The target was a bacterial tetratricopeptide repeat protein.

Target sequence: MNLETFKASIAADTPPAATSCALQALWYDAKGQWDKAHELAQQEPDPIGAWVHAYLHRVEGDENNAGYWYKRADKPHSKAELSAEWDEISSALLAGD

Starting antibody Fv, numbered sequentially along each chain: VH: EVQLLESGGRLVQPGGSLTLSCAASGFSISRYLMSWLRQAPGKGLEWVSGILRLFGIPYYAASVKGRFTISRDNSKNTLYLQMNSLTADDTAVYYCAKGAPGSENTNFLSYWGQGTLVTVSS VL: DIQMTQSPSTLSASVGDRVNITCRASQSIENELAWYQQKPGKAPKFLMYKASNLVTGVPSRFSGSGSGTEFTLTISSLQPDDFATYYCQHGYTPVLTFGQGTKVEIK

In silico complex, binder last:
């Protein structure tokens, strides 16, 4: 599935079938269900789990905790708009499918 | 300090149209789910519409779907509600509300404005 | 849509009374329930989230319980400031609904 289809799926009641915990975490973040997104990110192995985790802490405004998770993910601490980082991570994960 | 200020409420004839505005300060509306709610005189709270933080995806109560349009302008930090085909049942105080942080659930309404009165009367 | 039903609609109580307000969802919402307090002429105030967590600054005499379809707001010793209307609201889906409200009146 491509990024446009994944974004369109946010209108549905459940995430697309056969998506990883990391993709589902991003899907639930877009739905506004941060706790579920965070739980799913914790289930995803590092470094991918840490990258999504870092993004989610940026979403809640906890920049210090976000920095810890970016370091674990071996990613720079993003300063991009949150929607742009959501696109970046989703595109990377969808490309690996 | 978080502040939400609704404006644009006034007396409108049935079938008329009206746009409400909500000016936000102390936070960026791009980081939270934003909602409109209403309360008819002597009645309970009714959620009207919300707009998701990401991609501006709107949701509507069945009672307003197809007649109302929620939108936002992130550069002005302002939320809007375009209301069309108004009826007496739309008479209410309209509130703008900010979603709670994600860890509390963004669908909960952590801050509310003071409201703006819309009266639909012939 | 998920329907929220509160009971009672009106409750008369005295200062010092223990007050229970119930909220029932038409389907399981897990713990995704909020409570609000509203006084006449004022906007609602965010009181509790996720069924049992107090919002910062809310007095400890307020407590919440429940999960699934049944929830209770308890005020352990009613104070003069607590005479208000209370609403439950689910946050389980992006289409939100409120209970019809419970007015707590002085006896």
């Amino acid at each position: 599935m491509n990024l446009e289809t994944f974004k369109a799926s946010i209108a549905a009641d459940t995430p697309p079938a056969a998506t990883s915990c990391a993709l589902q975490a991003l899907w639930y973040d877009a739905k506004g269900q941060w706790d579920k997104a965070h739980e799913l990110a914790q289930q995803e192995p590092d470094p991918i789990g840490a990258w999504v985790h870092a993004y989610l802490h940026r979403v809640e405004g906890d920049e210090n905790n976000a920095g810890y998770w970016y370091k674990r993910a071996d990613k720079p601490h993003s300063k991009a708009e949150l929607s742009a980082e959501w696109d970046e991570i989703s595109s990377a994960l969808l490309a690996g499918d | 300090e978080v502040q939400l200020l609704e404006s644009g409420g006034r007396l409108v004839q049935p079938g008329g149209s009206l746009t409400l505005s909500c000016a936000a300060s102390g936070f960026s509306i791009s980081r939270y789910l934003m909602s409109w709610l209403r309360q008819a005189p002597g009645k309970g709270l009714e959620w009207v519409s919300g707009i998701l933080r990401l991609f501006g995806i709107p949701y509507y109560a069945a009672s307003v779907k197809g007649r109302f349009t929620i939108s936002r302008d992130n550069s002005k930090n302002t939320l809007y509600l375009q209301m069309n085909s108004l009826t007496a049942d739309d008479t209410a105080v309209y509130y703008c509300a900010k979603g709670a942080p994600g860890s509390e659930n963004t669908n909960f309404l952590s801050y509310w404005g003071q409201g703006t009165l819309v009266t639909v009367s012939s | 849509d998920i329907q929220m039903t509160q009971s009672p609609s009106t409750l008369s109580a005295s200062v010092g009374d223990r007050v229970n307000i119930t909220c029932r969802a038409s389907q399981s919402i897990e713990n995704e329930l909020a409570w609000y307090q509203q006084k006449p002429g004022k906007a609602p105030k965010f009181l509790m989230y996720k069924a049992s967590n107090l919002v910062t600054g809310v007095p400890s005499r307020f407590s919440g319980s429940g999960s699934g379809t049944e929830f209770t707001l308890t005020i352990s010793s009613l104070q003069p400031d607590d005479f208000a209307t209370y609403y439950c609201q689910h946050g389980y889906t992006p289409v939100l609904t409120f209970g019809q409200g419970t007015k707590v009146e002085i006896k």

All structures and binding outcomes described here came from computation, and none was measured.

## Step 1: heavy-chain Tyr59

The edit p.Tyr59Trp replaced a CDR-H2 tyrosine that hydrogen-bonded to target Lys31. The variant ranked lower and was dropped. It could not be placed reliably on the target, perhaps because tryptophan is bulkier and lacks the tyrosine hydroxyl.

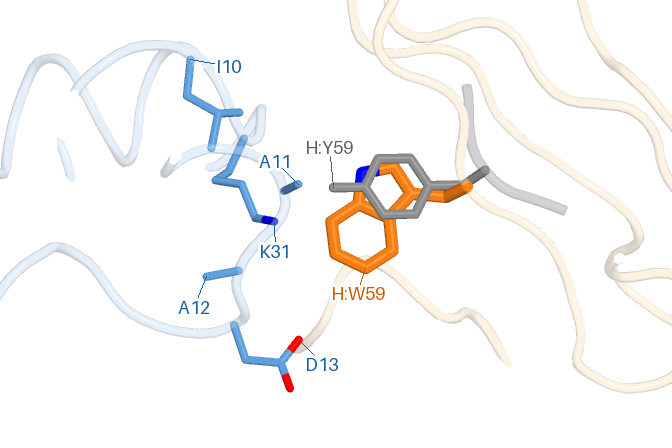
Heavy-chain p.Tyr59Trp near target Ile10 and Lys31, with the old side chain gray, the new one orange and target residues blue. The close-ups each come from a single predicted structure, whose polar contacts are dashed; a bond that most other predictions lack is treated as absent in the text.

## Step 2: light-chain Val55

In CDR-L2, p.Val55Leu enlarged a residue with no consistent target contact. Computed binding was essentially unchanged, and the parent sequence stayed. Leucine made no lasting contact either, which probably explained the indifference.

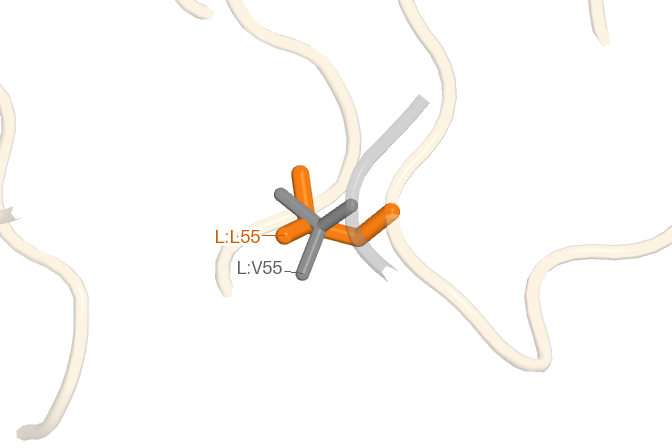
Light-chain p.Val55Leu, with no target residue close enough to draw.

## Step 3: heavy-chain Leu33

Leu33 in CDR-H1 had no stable contact with the target before p.Leu33Asn. The edit was predicted to improve binding and entered the parent sequence.

Asn33 hydrogen-bonded to the backbone of target Lys31, as did heavy-chain Asn107. Heavy-chain Phe55 reached target Asp87, and Tyr59 bonded to the target Ile10 backbone. Meanwhile, heavy-chain Ser103 loosened from target Trp34, and Thr106 lost a bond to the target Gly32 backbone. An amide probably suited the nearby backbone better than leucine, whose side chain cannot hydrogen-bond.

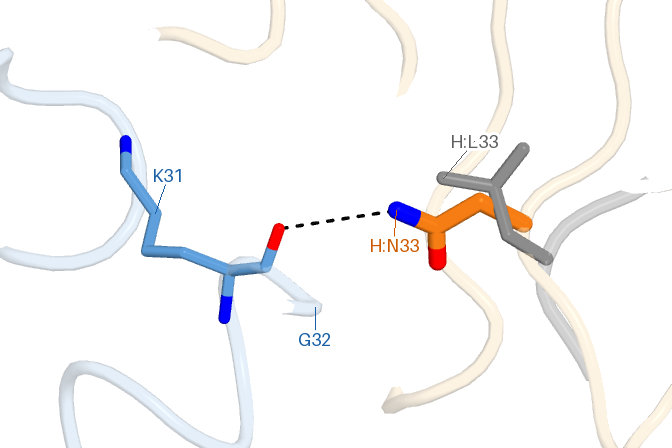
Heavy-chain p.Leu33Asn beside target Lys31 and Gly32.

## Step 4: heavy-chain Ser103

The edit p.Ser103Gly removed a CDR-H3 side chain that only grazed target Trp34 and Asp35. It came out behind in the prediction, so serine stayed. Glycine brushed the same residues and target Glu60, while light-chain Glu30 lost a salt bridge to target Lys36. Added loop flexibility may have unsettled this edge of the interface.

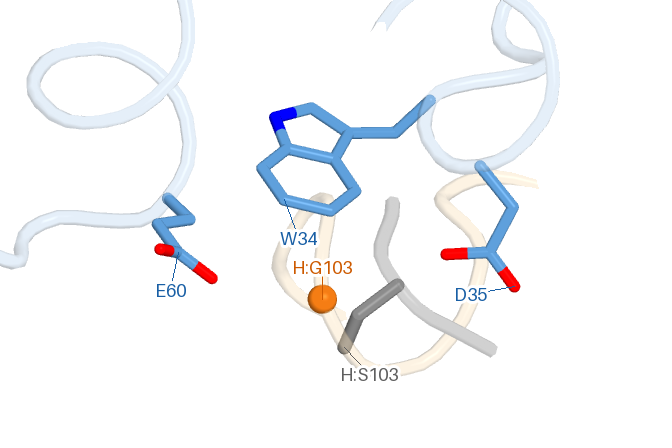
Heavy-chain p.Ser103Gly with target Trp34, Asp35 and Glu60.

## Step 5: heavy-chain Leu52

CDR-H2 Leu52, lightly touching target Ile10, Ala30 and Lys31, was exchanged for its isomer by p.Leu52Ile. Computed binding went down sharply, and the edit was discarded. No dependable binding arrangement emerged. Isoleucine is similarly hydrophobic but branches closer to the backbone, so the position probably depended on leucine's shape.

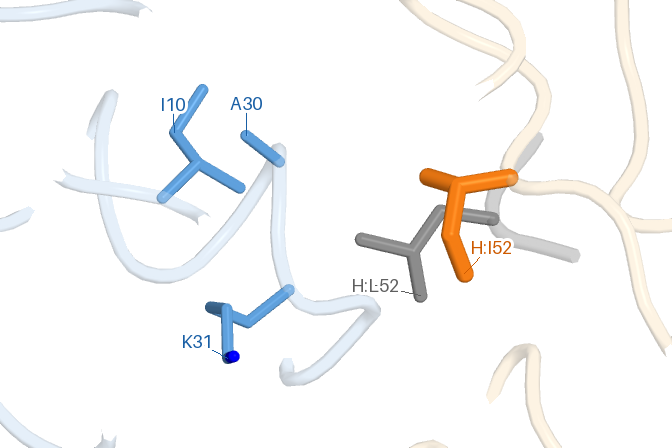
Heavy-chain p.Leu52Ile among target Ile10, Ala30 and Lys31.

## Step 6: heavy-chain Thr106

The edit p.Thr106Glu altered a CDR-H3 residue that rested against target Gly32, their backbones joined by a hydrogen bond. The variant ranked much higher and became the parent sequence.

Glu106 lay against target Gly32 and Trp34 and hydrogen-bonded to the Trp34 backbone. The longer side chain probably let its carboxylate reach a backbone NH that threonine could not. In the heavy chain, Arg53 gained a bond to the target Asp29 backbone, Leu54 met target Leu82, and Phe55 met target Ala30. The contacts that Phe55, Tyr59 and Asn107 had gained in step 3 disappeared.

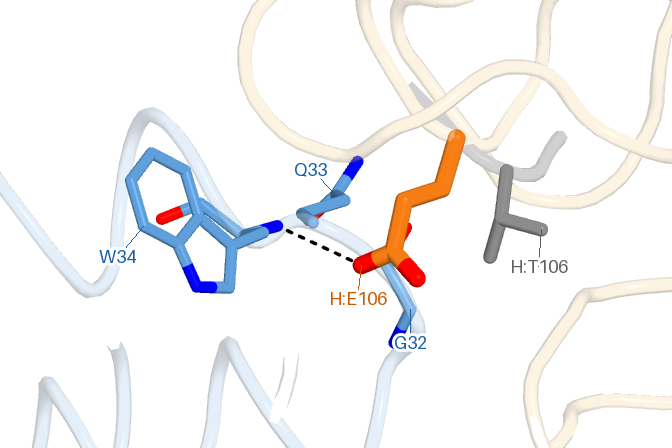
Heavy-chain p.Thr106Glu alongside target Gly32, Gln33 and Trp34.

## Step 7: heavy-chain Leu54

Leu54 of CDR-H2 nestled among target Ala30, Leu82, Ser83 and Trp86, where p.Leu54Tyr introduced an aromatic ring. This was expected to reduce affinity greatly and was not kept. The modelled complex was too uncertain to read, but tyrosine was plausibly too large for a hollow fitted to leucine.

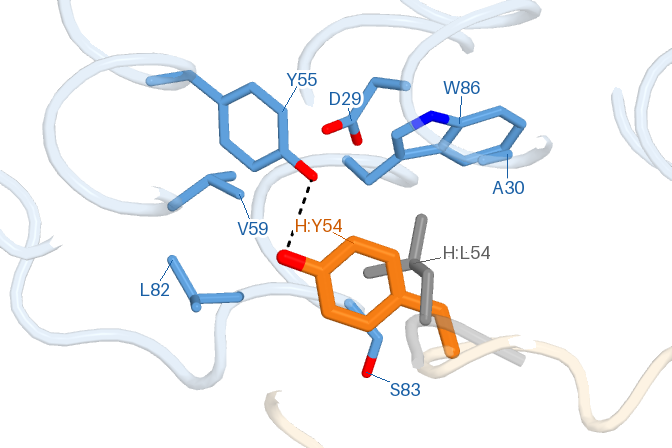
Heavy-chain p.Leu54Tyr with target Ala30, Leu82, Ser83 and Trp86.

## Step 8: heavy-chain Leu54

With p.Leu54Met, an unbranched side chain replaced the leucine lying against target Ala30, Leu82, Ser83 and Trp86. The variant ranked lower, leaving the parent sequence intact. Methionine kept these contacts except for Leu82, and light-chain Lys50 no longer rested against target Asp35. Hydrophobicity alone seemed insufficient without leucine's forked tip.

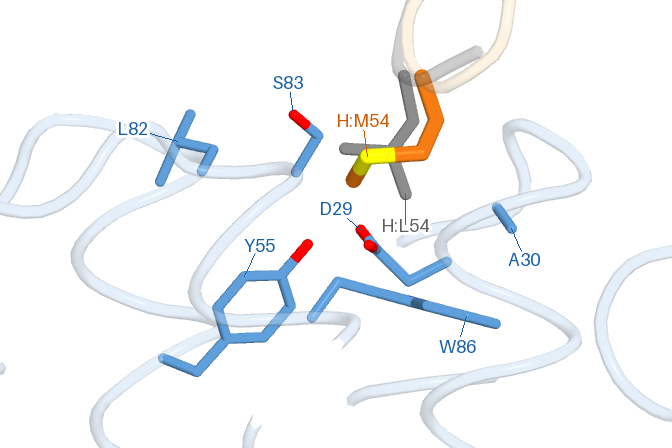
Heavy-chain p.Leu54Met near target Ala30, Leu82, Ser83 and Trp86.

## Step 9: heavy-chain Leu54

The edit p.Leu54Val shortened the same side chain, in its hollow between target Ala30, Leu82, Ser83 and Trp86. It came out far behind in the prediction and was set aside. Its position on the target was unresolved. Valine probably reached too little of the hollow, and together the Tyr, Met and Val variants suggested a need for both leucine's size and its shape.

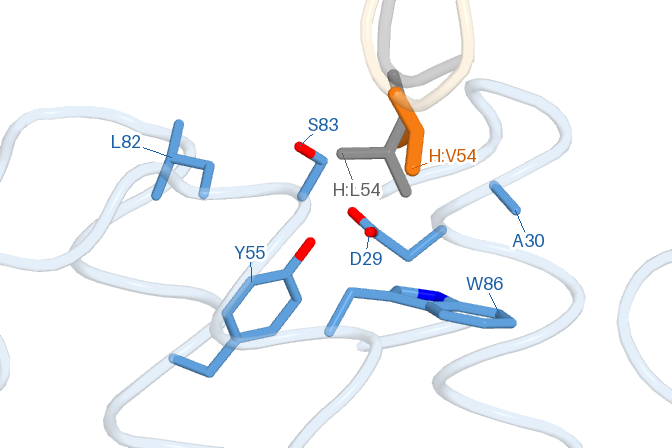
Heavy-chain p.Leu54Val facing target Ala30, Leu82, Ser83 and Trp86.

## Step 10: heavy-chain Phe55

The CDR-H2 ring replaced in p.Phe55Lys touched target Lys7, Ile10, Ala30, Ser83 and Trp86. The edit was predicted to impair binding severely, and phenylalanine remained. No trustworthy complex was obtained. A flexible, charged side chain was probably a poor substitute for a flat ring against this largely nonpolar surface.

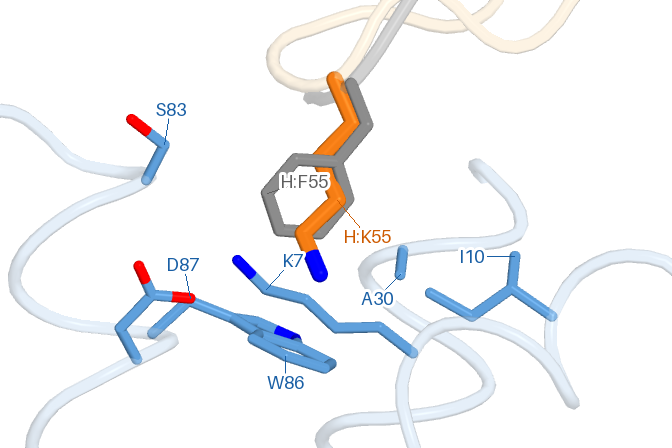
Heavy-chain p.Phe55Lys laid onto the parent sequence's pose, with target Lys7, Ile10, Trp86 and Asp87.

## Step 11: heavy-chain Ile57

Ile57 in CDR-H2 leaned on target Ile10, and p.Ile57Val trimmed it by one carbon. Computed binding went down, so the edit was not retained. Valine only skimmed Ile10, and light-chain Lys50 stopped resting against target Asp35. The extra reach of isoleucine apparently helped close this hydrophobic contact.

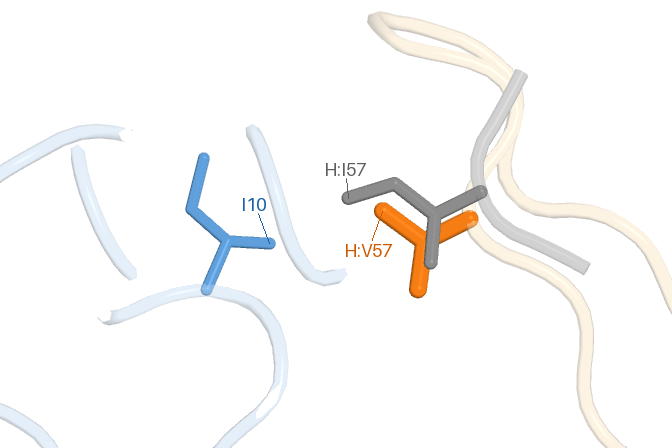
Heavy-chain p.Ile57Val next to target Ile10.

## Step 12: heavy-chain Leu52

The edit p.Leu52Arg put a long, positive side chain in place of the leucine, which now lay against target Lys31. It ranked much lower and was dropped. The binding mode was left uncertain. Repulsion from Lys31 may have contributed, although the similar result with neutral isoleucine pointed to a requirement for shape as well.

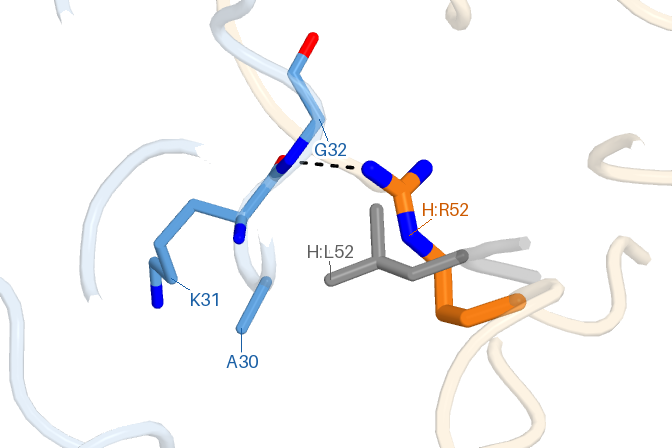
Heavy-chain p.Leu52Arg with target Ala30, Lys31 and Gly32.

## Step 13: light-chain Pro94

In CDR-L3, p.Pro94Asn replaced a proline that sat against target Lys31. The edit was expected to enhance affinity and joined the parent sequence.

Asn94 hydrogen-bonded to the Lys31 backbone, and heavy-chain Glu106 gained a bond to the target Gln33 backbone. Light-chain Tyr92 lost its bond to Gln33, while close contacts faded between heavy-chain Phe55 and target Ser83 and between light-chain Lys50 and target Asp35. The gain likely came from offering the target backbone a hydrogen-bond donor, which proline lacks.

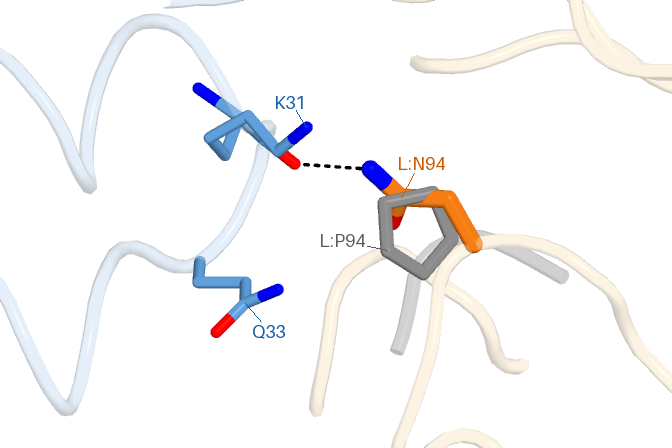
Light-chain p.Pro94Asn beside target Lys31 and Gln33.

## Step 14: light-chain Glu32

The edit p.Glu32Tyr changed a CDR-L1 residue without a persistent target contact. The variant came out about level in the prediction and was not adopted. Tyrosine just reached target Asp35 and Lys36, apparently too lightly to matter.

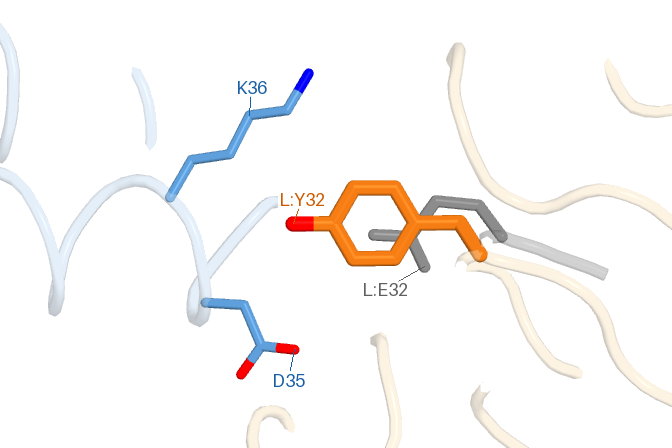
Light-chain p.Glu32Tyr near target Asp35 and Lys36.

## Step 15: heavy-chain Phe55

With p.Phe55Glu, an acid replaced the ring covering target Lys7, Ile10, Ala30 and Trp86. Computed binding went down steeply, and the parent sequence was kept. The variant had no reliable placement on the target. Since either charge fared badly here, loss of the hydrophobic ring was the likelier cause than the sign of the charge.

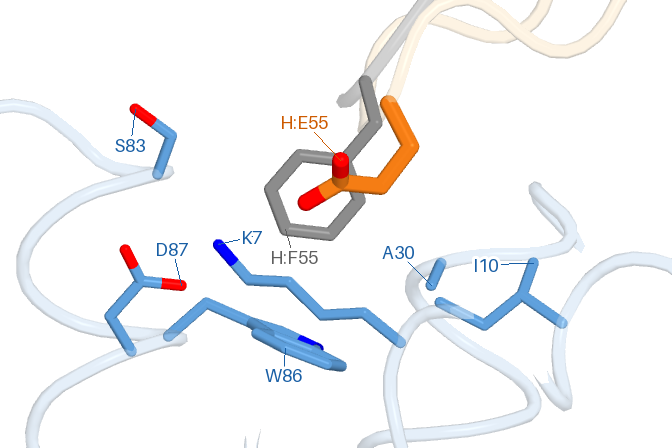
Heavy-chain p.Phe55Glu with target Lys7, Ile10, Trp86 and Asp87.

## Step 16: heavy-chain Gly99

Gly99 of CDR-H3, which made no sustained target contact, received a small side chain through p.Gly99Ser. The variant ranked about the same and was not carried forward. Serine did not engage the target either, and the loss of the bond from heavy-chain Glu106 to the target Gln33 backbone had no evident cost.

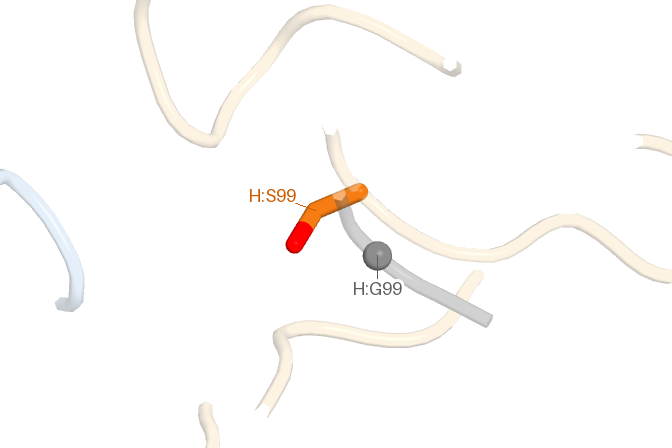
Heavy-chain p.Gly99Ser, with no target residue within drawing range.

## Final design and target preferences

The best design combined heavy-chain p.Leu33Asn + p.Thr106Glu with light-chain p.Pro94Asn. It ranked far higher than the starting Fv, and its interface was predicted with confidence.

Final sequence: VH: EVQLLESGGRLVQPGGSLTLSCAASGFSISRYNMSWLRQAPGKGLEWVSGILRLFGIPYYAASVKGRFTISRDNSKNTLYLQMNSLTADDTAVYYCAKGAPGSENENFLSYWGQGTLVTVSS VL: DIQMTQSPSTLSASVGDRVNITCRASQSIENELAWYQQKPGKAPKFLMYKASNLVTGVPSRFSGSGSGTEFTLTISSLQPDDFATYYCQHGYTNVLTFGQGTKVEIK

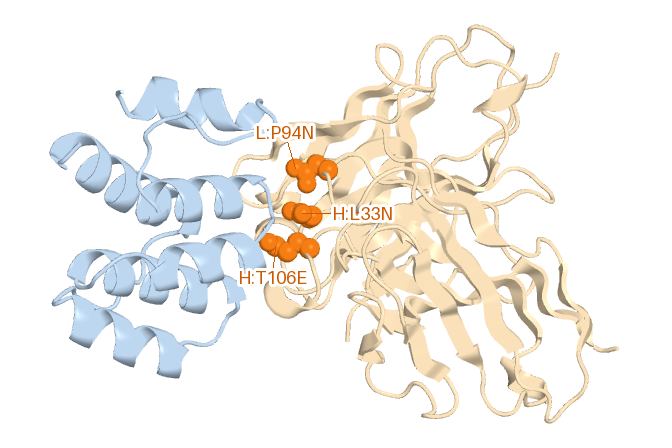
The whole final complex, with the target pale blue, the binder pale orange and side chains differing from the start as orange spheres.

The predictions favored a closely fitted hydrophobic CDR-H2. On the heavy chain, that meant Leu52 against target Lys31, Leu54 among target Ala30, Leu82, Ser83 and Trp86, Phe55 over target Lys7, Ile10, Ala30 and Trp86, and Ile57 against target Ile10.

They also favored polar side chains able to bond to the target backbone from Lys31 to Trp34. Heavy-chain Glu106 bonded to Gln33 and Trp34, and light-chain Asn94 to Lys31. Asparagine was preferred at heavy-chain 33 too, although its bond was not among the final contacts.

Heavy-chain Tyr59 kept its hydrogen bond to target Lys31. Other polar contacts were never tested by editing: heavy-chain Arg31 bonded to the backbone of target Arg58 and Val59, and salt bridges joined heavy-chain Arg53 to target Asp29 and light-chain Lys50 to target Asp35.

On the heavy chain, the predictions argued against charge at 52 or 55, altered size or branching at 52, 54 or 57, tryptophan at 59 and glycine at 103. The edits tried at heavy-chain 99 and light-chain 32 and 55, which had little or no target contact, made no clear computed difference.